Side-chain replacements in an antibody Fv against Imm1

An aspartate on one strand of the target faced a cluster of polar heavy-chain side chains in the starting model, with tyrosines and other aromatic residues making up much of the site beyond it. The target was the immunity protein Imm1 of a predicted polymorphic toxin system from Pseudonocardiaceae, possibly a single domain of it. Nothing was measured in the lab: every structure and every effect was computed.

Target sequence: MGSLNAYYARDHAAEPVTLSTSADVAAFVERLRARSLETGPLLAQVYLTDDVHAQELSAGVDGDRGVLRYAGREWFEGVYSLGDEAGSDEALVYYYMDNDTEFPPNSQVSVDVVRRAVEEYLRTNGERPTGVRWQADR

Starting Fv: VH: QVQLVQSGAEVKKPGSSVKVSCKASGGSKRRQYFSWVRQAPGQGLEWMGRISLSSGRTNYAQKFQGRVTITADKSTSTAYMELSSLRSEDTAVYYCARAIRSFRPGLQFFAYWGQGTLVTVSS VL: DIQMTQSPSSVSASVGDRVTITCRASQGNFFIYAWYQQTPGKAPKLLIYATDFRQSGVPSRFSGSGSGTDFTLTISSLQPEDFATYYCQQYGMLPYTFGPGTKVDIK

Predicted structure:
Amino acid sequence: MGSLNAYYARDHAAEPVTLSTSADVAAFVERLRARSLETGPLLAQVYLTDDVHAQELSAGVDGDRGVLRYAGREWFEGVYSLGDEAGSDEALVYYYMDNDTEFPPNSQVSVDVVRRAVEEYLRTNGERPTGVRWQADR
Amino acid sequence: QVQLVQSGAEVKKPGSSVKVSCKASGGSKRRQYFSWVRQAPGQGLEWMGRISLSSGRTNYAQKFQGRVTITADKSTSTAYMELSSLRSEDTAVYYCARAIRSFRPGLQFFAYWGQGTLVTVSS
Amino acid sequence: DIQMTQSPSSVSASVGDRVTITCRASQGNFFIYAWYQQTPGKAPKLLIYATDFRQSGVPSRFSGSGSGTDFTLTISSLQPEDFATYYCQQYGMLPYTFGPGTKVDIK
Repeated sequence: MGSLNAYYARDHAAEPVTLSTSADVAAFVERLRARSLETGPLLAQVYLTDDVHAQELSAGVDGDRGVLRYAGREWFEGVYSLGDEAGSDEALVYYYMDNDTEFPPNSQVSVDVVRRAVEEYLRTNGERPTGVRWQADR
Repeated sequence: QVQLVQSGAEVKKPGSSVKVSCKASGGSKRRQYFSWVRQAPGQGLEWMGRISLSSGRTNYAQKFQGRVTITADKSTSTAYMELSSLRSEDTAVYYCARAIRSFRPGLQFFAYWGQGTLVTVSS
Repeated sequence: DIQMTQSPSSVSASVGDRVTITCRASQGNFFIYAWYQQTPGKAPKLLIYATDFRQSGVPSRFSGSGSGTDFTLTISSLQPEDFATYYCQQYGMLPYTFGPGTKVDIK
């Protein structure tokens, strides 16, 4: 029904990545994965094309792993993906256009979870993905 | 509510360094950044850099890279900005600033500002 | 770095006037902008963030709008305490950058 605009490189400010189908989402996540092998952890910010201020899905990818955050105008605190127990108490760091962005140590999930979350976000026109375990920021 | 209290005004000679402190009181928030913003007399606002209180990570504007060092003491909720090799054009009011917990993580708009610290560089 | 411009650089206005200030970013599709008010000798005060969301305690006469590279702060009916300098800020990329300011003076 709707589409998404995704931003993860500086030139996307003018020409974002538009996601309209599940195939678009799969290609987008694969591009992030491949690029992360060269640069390290990458973060994309994903918005509804029609209302960029309603809510935001943050999708991070680092090889076969990733992170997620969901937030909106009425949910400034946001919620984070809940993954396996962390090996340390240090925050995970993902980079959005050179902005280091910290995620809870236990927020890492598989890249497949990230892909499915973005697909569900597209399909539901911006609702919080239900295939993700979510936690409050701690 | 957060209050930011900065150290007092300073008069410095060219070539010296200055270290400004900013103590936060109220609200203990994870994944929070202290930013430093300066304003030369009669001029606009210029972001210098930031530090994450929780991780100690810093980001600097390239104009100040190599001259600015931002540090923090987590136990006292105090950030510090040190600017070295001072020049007369570094005369400015230096502000510390913090965001409300961001709608978008890692991105800051500044809801809380310190009172400002005037640093005057003159020979 | 994202360059920010503001228009006008200054405006003379009377109490009750509608004042519109425009900010332009050198690159488009960022919707992550804030507006600040500053009176002489004081720290800036946040008015608007996320382009059009009003900070708590800011009077409803202040509003923000915009899309693409152009963003506007509007003061619908200027009050005596609104004579100040107004700055926009982008916070979508590091380094964060501010517009050069718009001074609103009493006529």

Heavy- and light-chain residues carry the prefixes H: and L: and are numbered sequentially along each chain; unprefixed residues belong to the target. Each mutant was built on and compared with the reference, the best design up to that point.

Mutant 1. L:D52V/L:M93F changed an aspartate in CDR-L2 that formed a salt bridge with R73 and a methionine in CDR-L3 that lay against R10 and M97. Next to the reference, the mutant was predicted to bind equally well. The valine touched H53, the phenylalanine kept the methionine's partners, and H:R104 no longer rested against Y47. The salt bridge seemed dispensable, though the replacements could have offset each other.

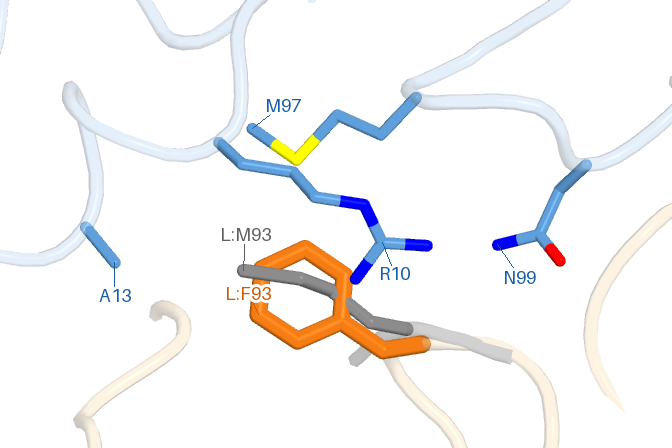
L:M93F near R10 and M97, with the old side chain gray, the new one orange and target residues blue. These views use one predicted model apiece and draw its polar contacts as dashes; the text follows the consensus of the predictions, so the two can differ.

Mutant 2. H:R104Q removed a CDR-H3 arginine that hydrogen-bonded to Y47 and formed a salt bridge with E56. Predicted affinity after the replacement was unchanged. The glutamine kept only a contact with E56, while H:R57 gained a salt bridge to D100. Either the charge mattered little here or the new pairing compensated.

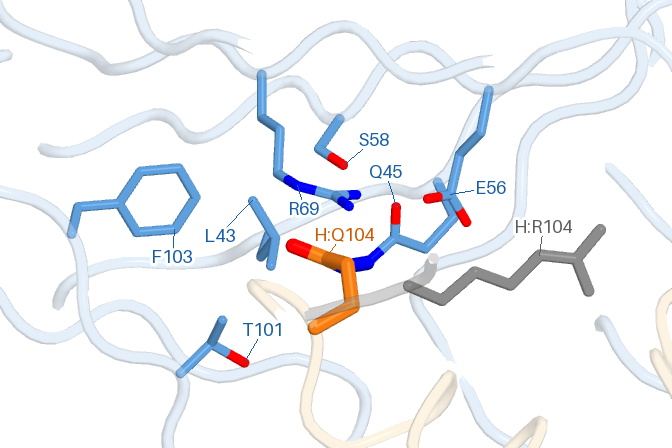
H:R104Q with Q45, E56 and R69.

Mutant 3. L:F53I replaced a CDR-L2 ring that leaned on F76. The modelled interaction was undisturbed by it. Isoleucine still reached F76, although L:F31 lost V52 and L:M93 lost R10. An aliphatic side chain apparently served as well as an aromatic one.

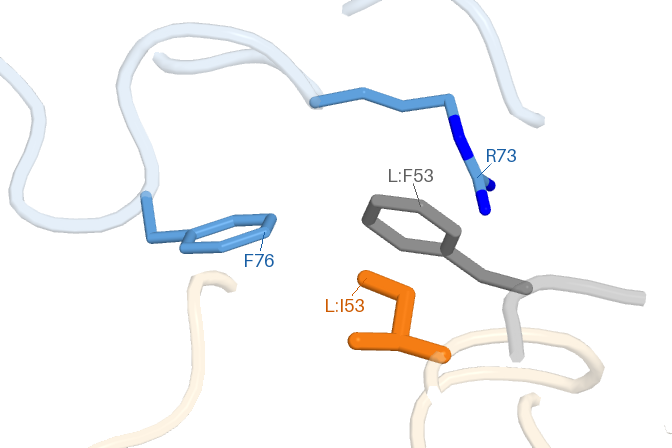
L:F53I beside R73 and F76.

Mutant 4. H:N59R/L:Y49H altered a CDR-H2 asparagine hydrogen-bonded to D100 and a framework tyrosine touching F76. The mutant was predicted to bind better than the reference, and both replacements were carried forward. The arginine formed salt bridges with D98 and D100 and hydrogen-bonded to the D98 backbone, while the histidine stayed against F76. H:R57 also paired with D100, and H:R101 let go of E77. A long cation reaching both aspartates was the likeliest explanation, but neither replacement was tested alone.

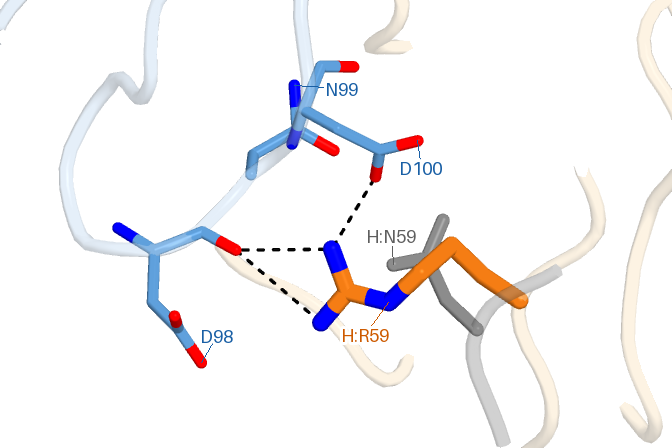
H:N59R with D98, N99 and D100.

Mutant 5. H:F103W enlarged a CDR-H3 ring that sat against E56, G72 and F76, with its backbone hydrogen-bonded to R69. Computed affinity was about the same afterward. Tryptophan kept the backbone bond, G72 and F76, and traded E56 for H53, A54, A71 and R73. Elsewhere H:L107 lost N99. The pocket seemed to have room for a larger ring without rewarding it.

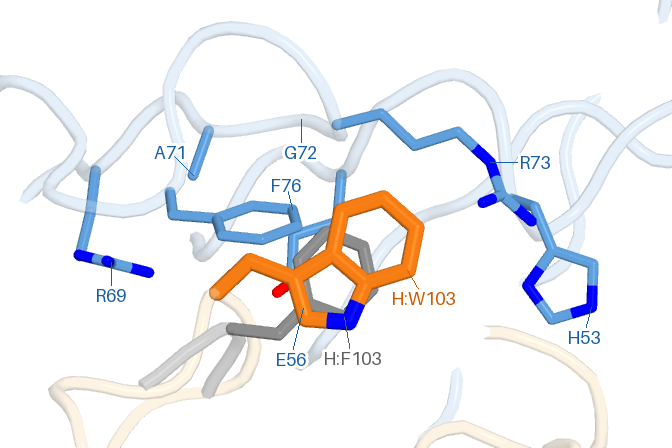
H:F103W among H53, E56, G72 and F76.

Mutant 6. L:F31N made a CDR-L1 position polar where the phenylalanine had no consistent target contact in the reference. The replacement left the predicted interaction undisturbed. Asparagine found no lasting partner either, which probably explained the indifference. Elsewhere L:F30 picked up M97, and H:P105 lost R69 and T101.

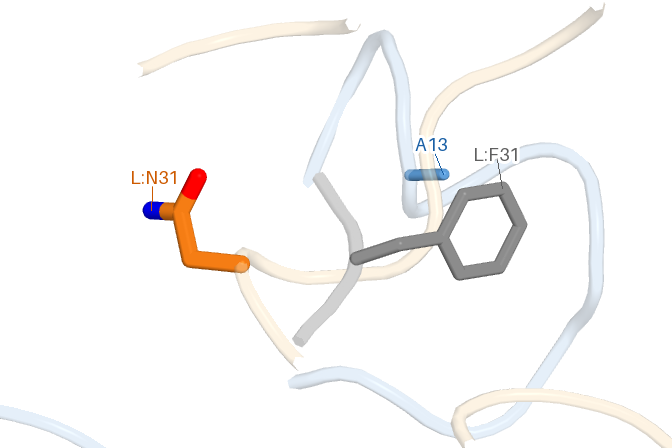
L:F31N near A13.

Mutant 7. H:R50K shortened a CDR-H2 cation that hydrogen-bonded to N99 and the D100 backbone and formed a salt bridge with D100. Against the reference, predicted binding was equally good. Lysine kept only the bond to N99. H:R59 lost its salt bridges too, while H:Y33 gained a hydrogen bond to D100. The contacts did not readily explain why so much lost charge pairing was tolerated.

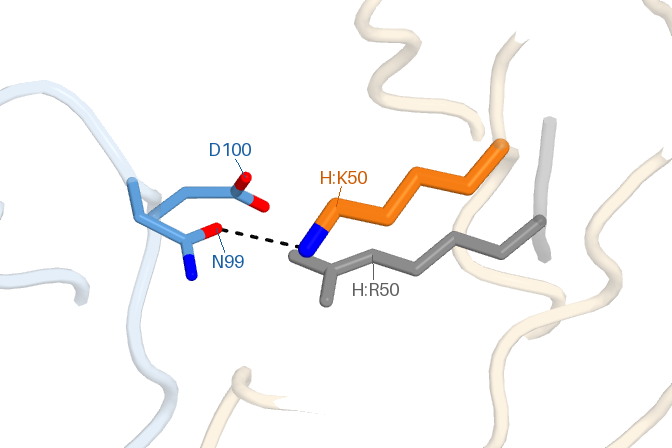
H:R50K beside N99 and D100.

Mutant 8. L:I32Y put a tyrosine in CDR-L1 where isoleucine had no persistent contact with the target. Predicted affinity improved, and this mutant became the reference. The tyrosine hydrogen-bonded to Y47 and settled against Y96. Elsewhere H:R101 regained E77 and L:D52 bonded to H53. The longer side chain probably bridged a gap, offering both a ring and a hydroxyl to a tyrosine-rich surface.

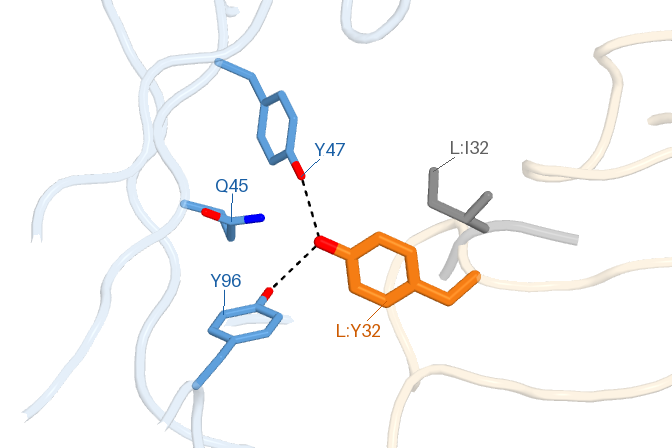
L:I32Y with Q45, Y47 and Y96.

Mutant 9. H:L107Y replaced a CDR-H3 leucine nestled against Y96 and N99. The replacement undermined the modelled interaction and was dropped. The tyrosine held no stable contact, and the hydrogen bonds from L:Q27 to R10 and from the L:G92 backbone to N99 disappeared. The ring was probably too long and rigid for the leucine's space, disturbing the neighboring light chain.

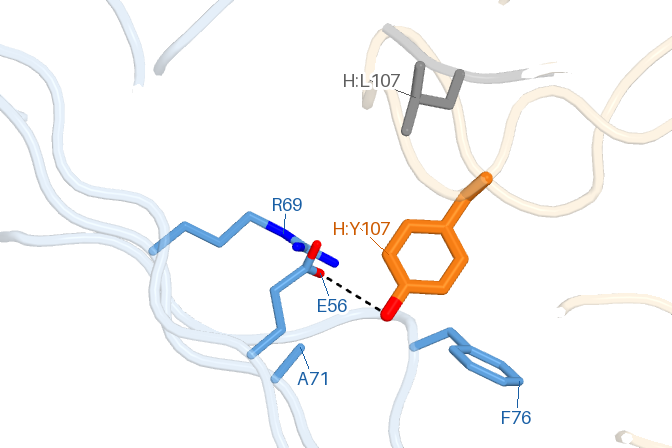
H:L107Y with E56, R69, A71 and F76, the old binder superposed on the new pose.

Mutant 10. H:R31T/H:Y33L changed two CDR-H1 residues, an arginine salt-bridged to E102 and D137 and a tyrosine that only grazed D100 and E102. The mutant was expected to bind about as well as the reference. Threonine still touched E102 and hydrogen-bonded to D137, whereas leucine made no regular contact. H:R30 exchanged its hold on R138 for a bond between backbones. Neutral hydrogen bonds may have stood in for the salt bridges.

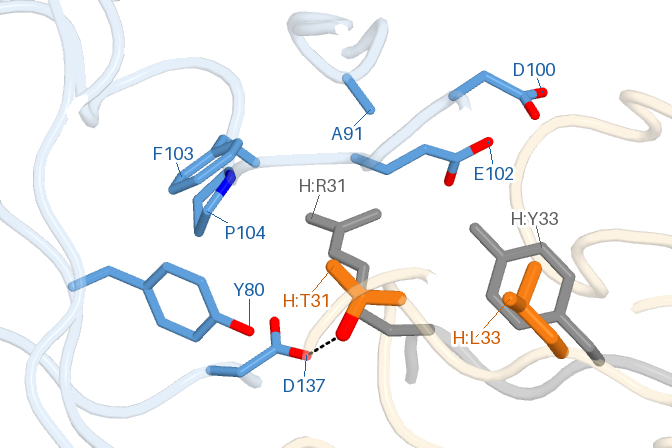
H:R31T/H:Y33L with D100, E102, P104 and D137.

Mutant 11. L:F30I removed a CDR-L1 ring that contacted Y7, Y47 and V52. Modelled affinity did not change appreciably. Isoleucine retained Y7 and Y47, suggesting that a smaller hydrophobic group was enough. Both H:L107 and L:Y32 stopped resting against Y96, so those contacts did not appear essential in themselves.

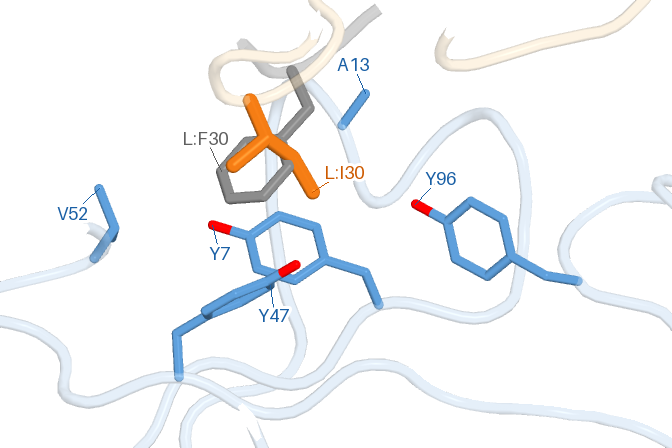
L:F30I among Y7, Y47, V52 and Y96.

Mutant 12. L:M93I introduced a branched side chain where the CDR-L3 methionine lay along R10. The predicted interaction was unaffected. Isoleucine kept that contact, although H:R30, H:R101 and L:Q27 each gave up an interaction. Together with the phenylalanine in mutant 1, this suggested a position that accepted hydrophobic groups of varied shape.

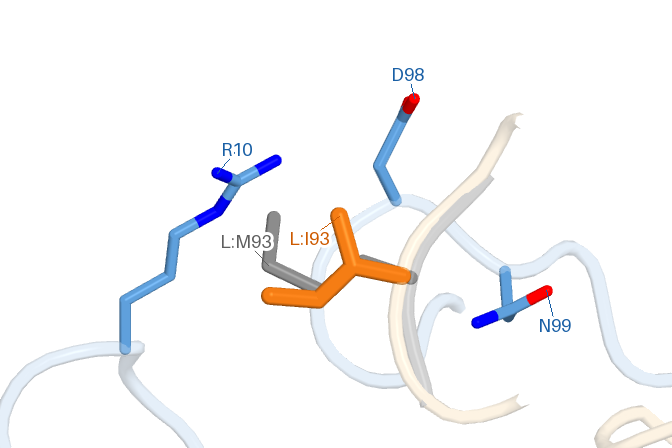
L:M93I near R10, D98 and N99.

Mutant 13. H:I100L moved the branch point of a CDR-H3 side chain that touched F76. Compared with the reference, the mutant was predicted to bind just as well. Leucine did not maintain the contact, and H:R30 gained a salt bridge to D137. The isoleucine's contact with F76 had probably contributed little.

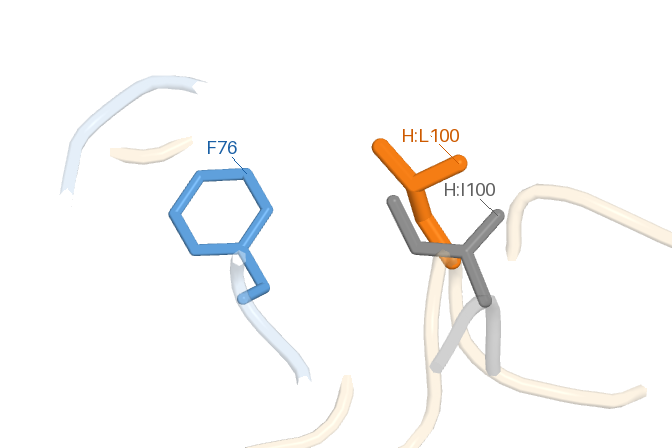
H:I100L beside F76.

Mutant 14. L:G28P stiffened CDR-L1 at a glycine that just brushed A13. Expected affinity stayed level. Proline was equally marginal, but L:F30 shifted from Y47 and V52 to H12 and A13, and L:N29 took over from L:Q27 in bonding to R10. The loop seemed to have alternative arrangements of similar worth.

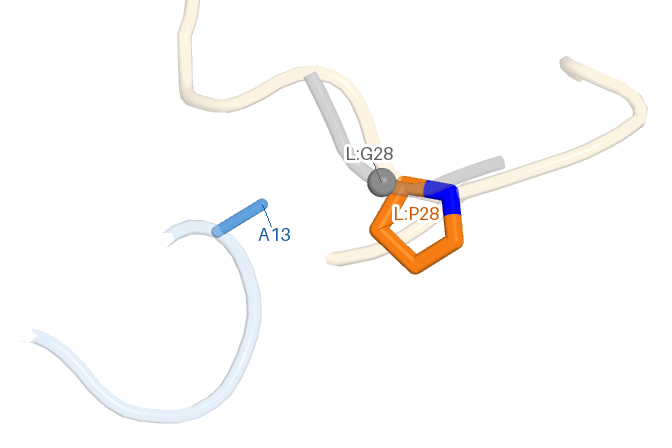
L:G28P beside A13.

Mutant 15. H:R59K kept the positive charge of the CDR-H2 arginine, which was hydrogen-bonded to the D98 backbone and salt-bridged to D100. The replacement weakened the computed interaction, so arginine stayed. Lysine kept the backbone bond and touched D100 but formed no salt bridge; H:R101 also lost E77. The longer reach and forked tip of arginine probably mattered, consistent with mutant 4. The salt bridge alone was an incomplete explanation, since mutant 7 had lost it without penalty.

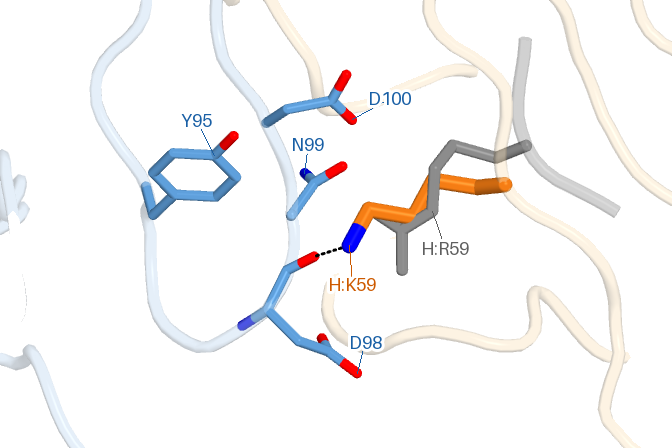
H:R59K with Y95, D98, N99 and D100.

Mutant 16. L:G92L added a side chain to a CDR-L3 glycine whose backbone hydrogen-bonded to N99. The mutant was predicted to bind better than the reference and replaced it. Leucine preserved that bond and fitted against Y96 and M97. The L:G28 backbone gained a bond to R10, while L:F30 left Y47 and V52. The leucine most likely covered hydrophobic surface that glycine had left open.

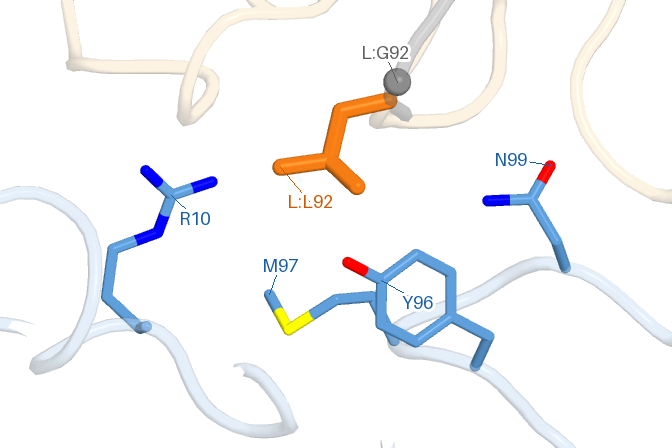
L:G92L with R10, Y96, M97 and N99.

The best design overall was mutant 16, carrying H:N59R/L:I32Y/L:Y49H/L:G92L. It was predicted to bind far better than the starting Fv, with a confidently modelled interface.

Final Fv: VH: QVQLVQSGAEVKKPGSSVKVSCKASGGSKRRQYFSWVRQAPGQGLEWMGRISLSSGRTRYAQKFQGRVTITADKSTSTAYMELSSLRSEDTAVYYCARAIRSFRPGLQFFAYWGQGTLVTVSS VL: DIQMTQSPSSVSASVGDRVTITCRASQGNFFYYAWYQQTPGKAPKLLIHATDFRQSGVPSRFSGSGSGTDFTLTISSLQPEDFATYYCQQYLMLPYTFGPGTKVDIK

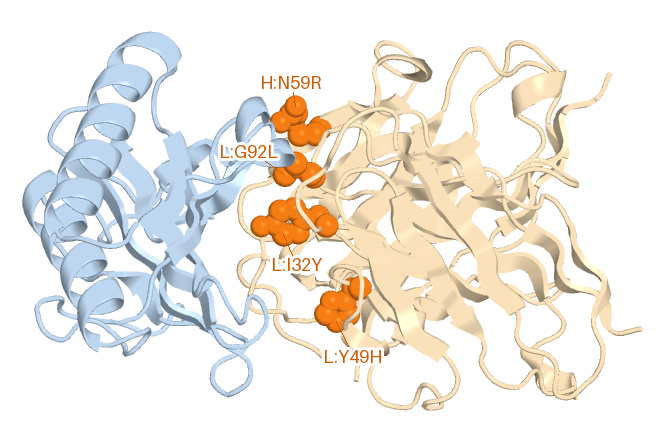
The final complex, with the target pale blue, the binder pale orange and side chains that differ from the start as orange spheres.

The predictions favored a binder that engaged both the hydrophobic and the acidic parts of the stretch from Y96 to E102. On the hydrophobic side, they preferred leucine at L:92 against Y96 and M97, leucine at H:107 against Y96 and N99, and tyrosine at L:32, whose hydroxyl could reach Y47. Both improvements from single replacements came where the old side chain had offered the target no steady contact. On the acidic side, they preferred arginine at H:59 facing D98 and D100. In the final model it was supported by H:R50 and H:R57, with H:S52, H:S54 and H:S55 hydrogen-bonding to E102, though the serines were never varied.

A ring at H:103 occupied the pocket by G72 and F76, where phenylalanine and tryptophan did equally well. Alternative hydrophobic side chains at L:30, L:53 and L:93 were tolerated without gain, as were neutral residues in the mutants that removed the charges at H:31, H:104 and L:52. The replacements to avoid, according to the predictions, were tyrosine at H:107, where the extra bulk seemed not to fit, and lysine at H:59, where positive charge alone did not match arginine.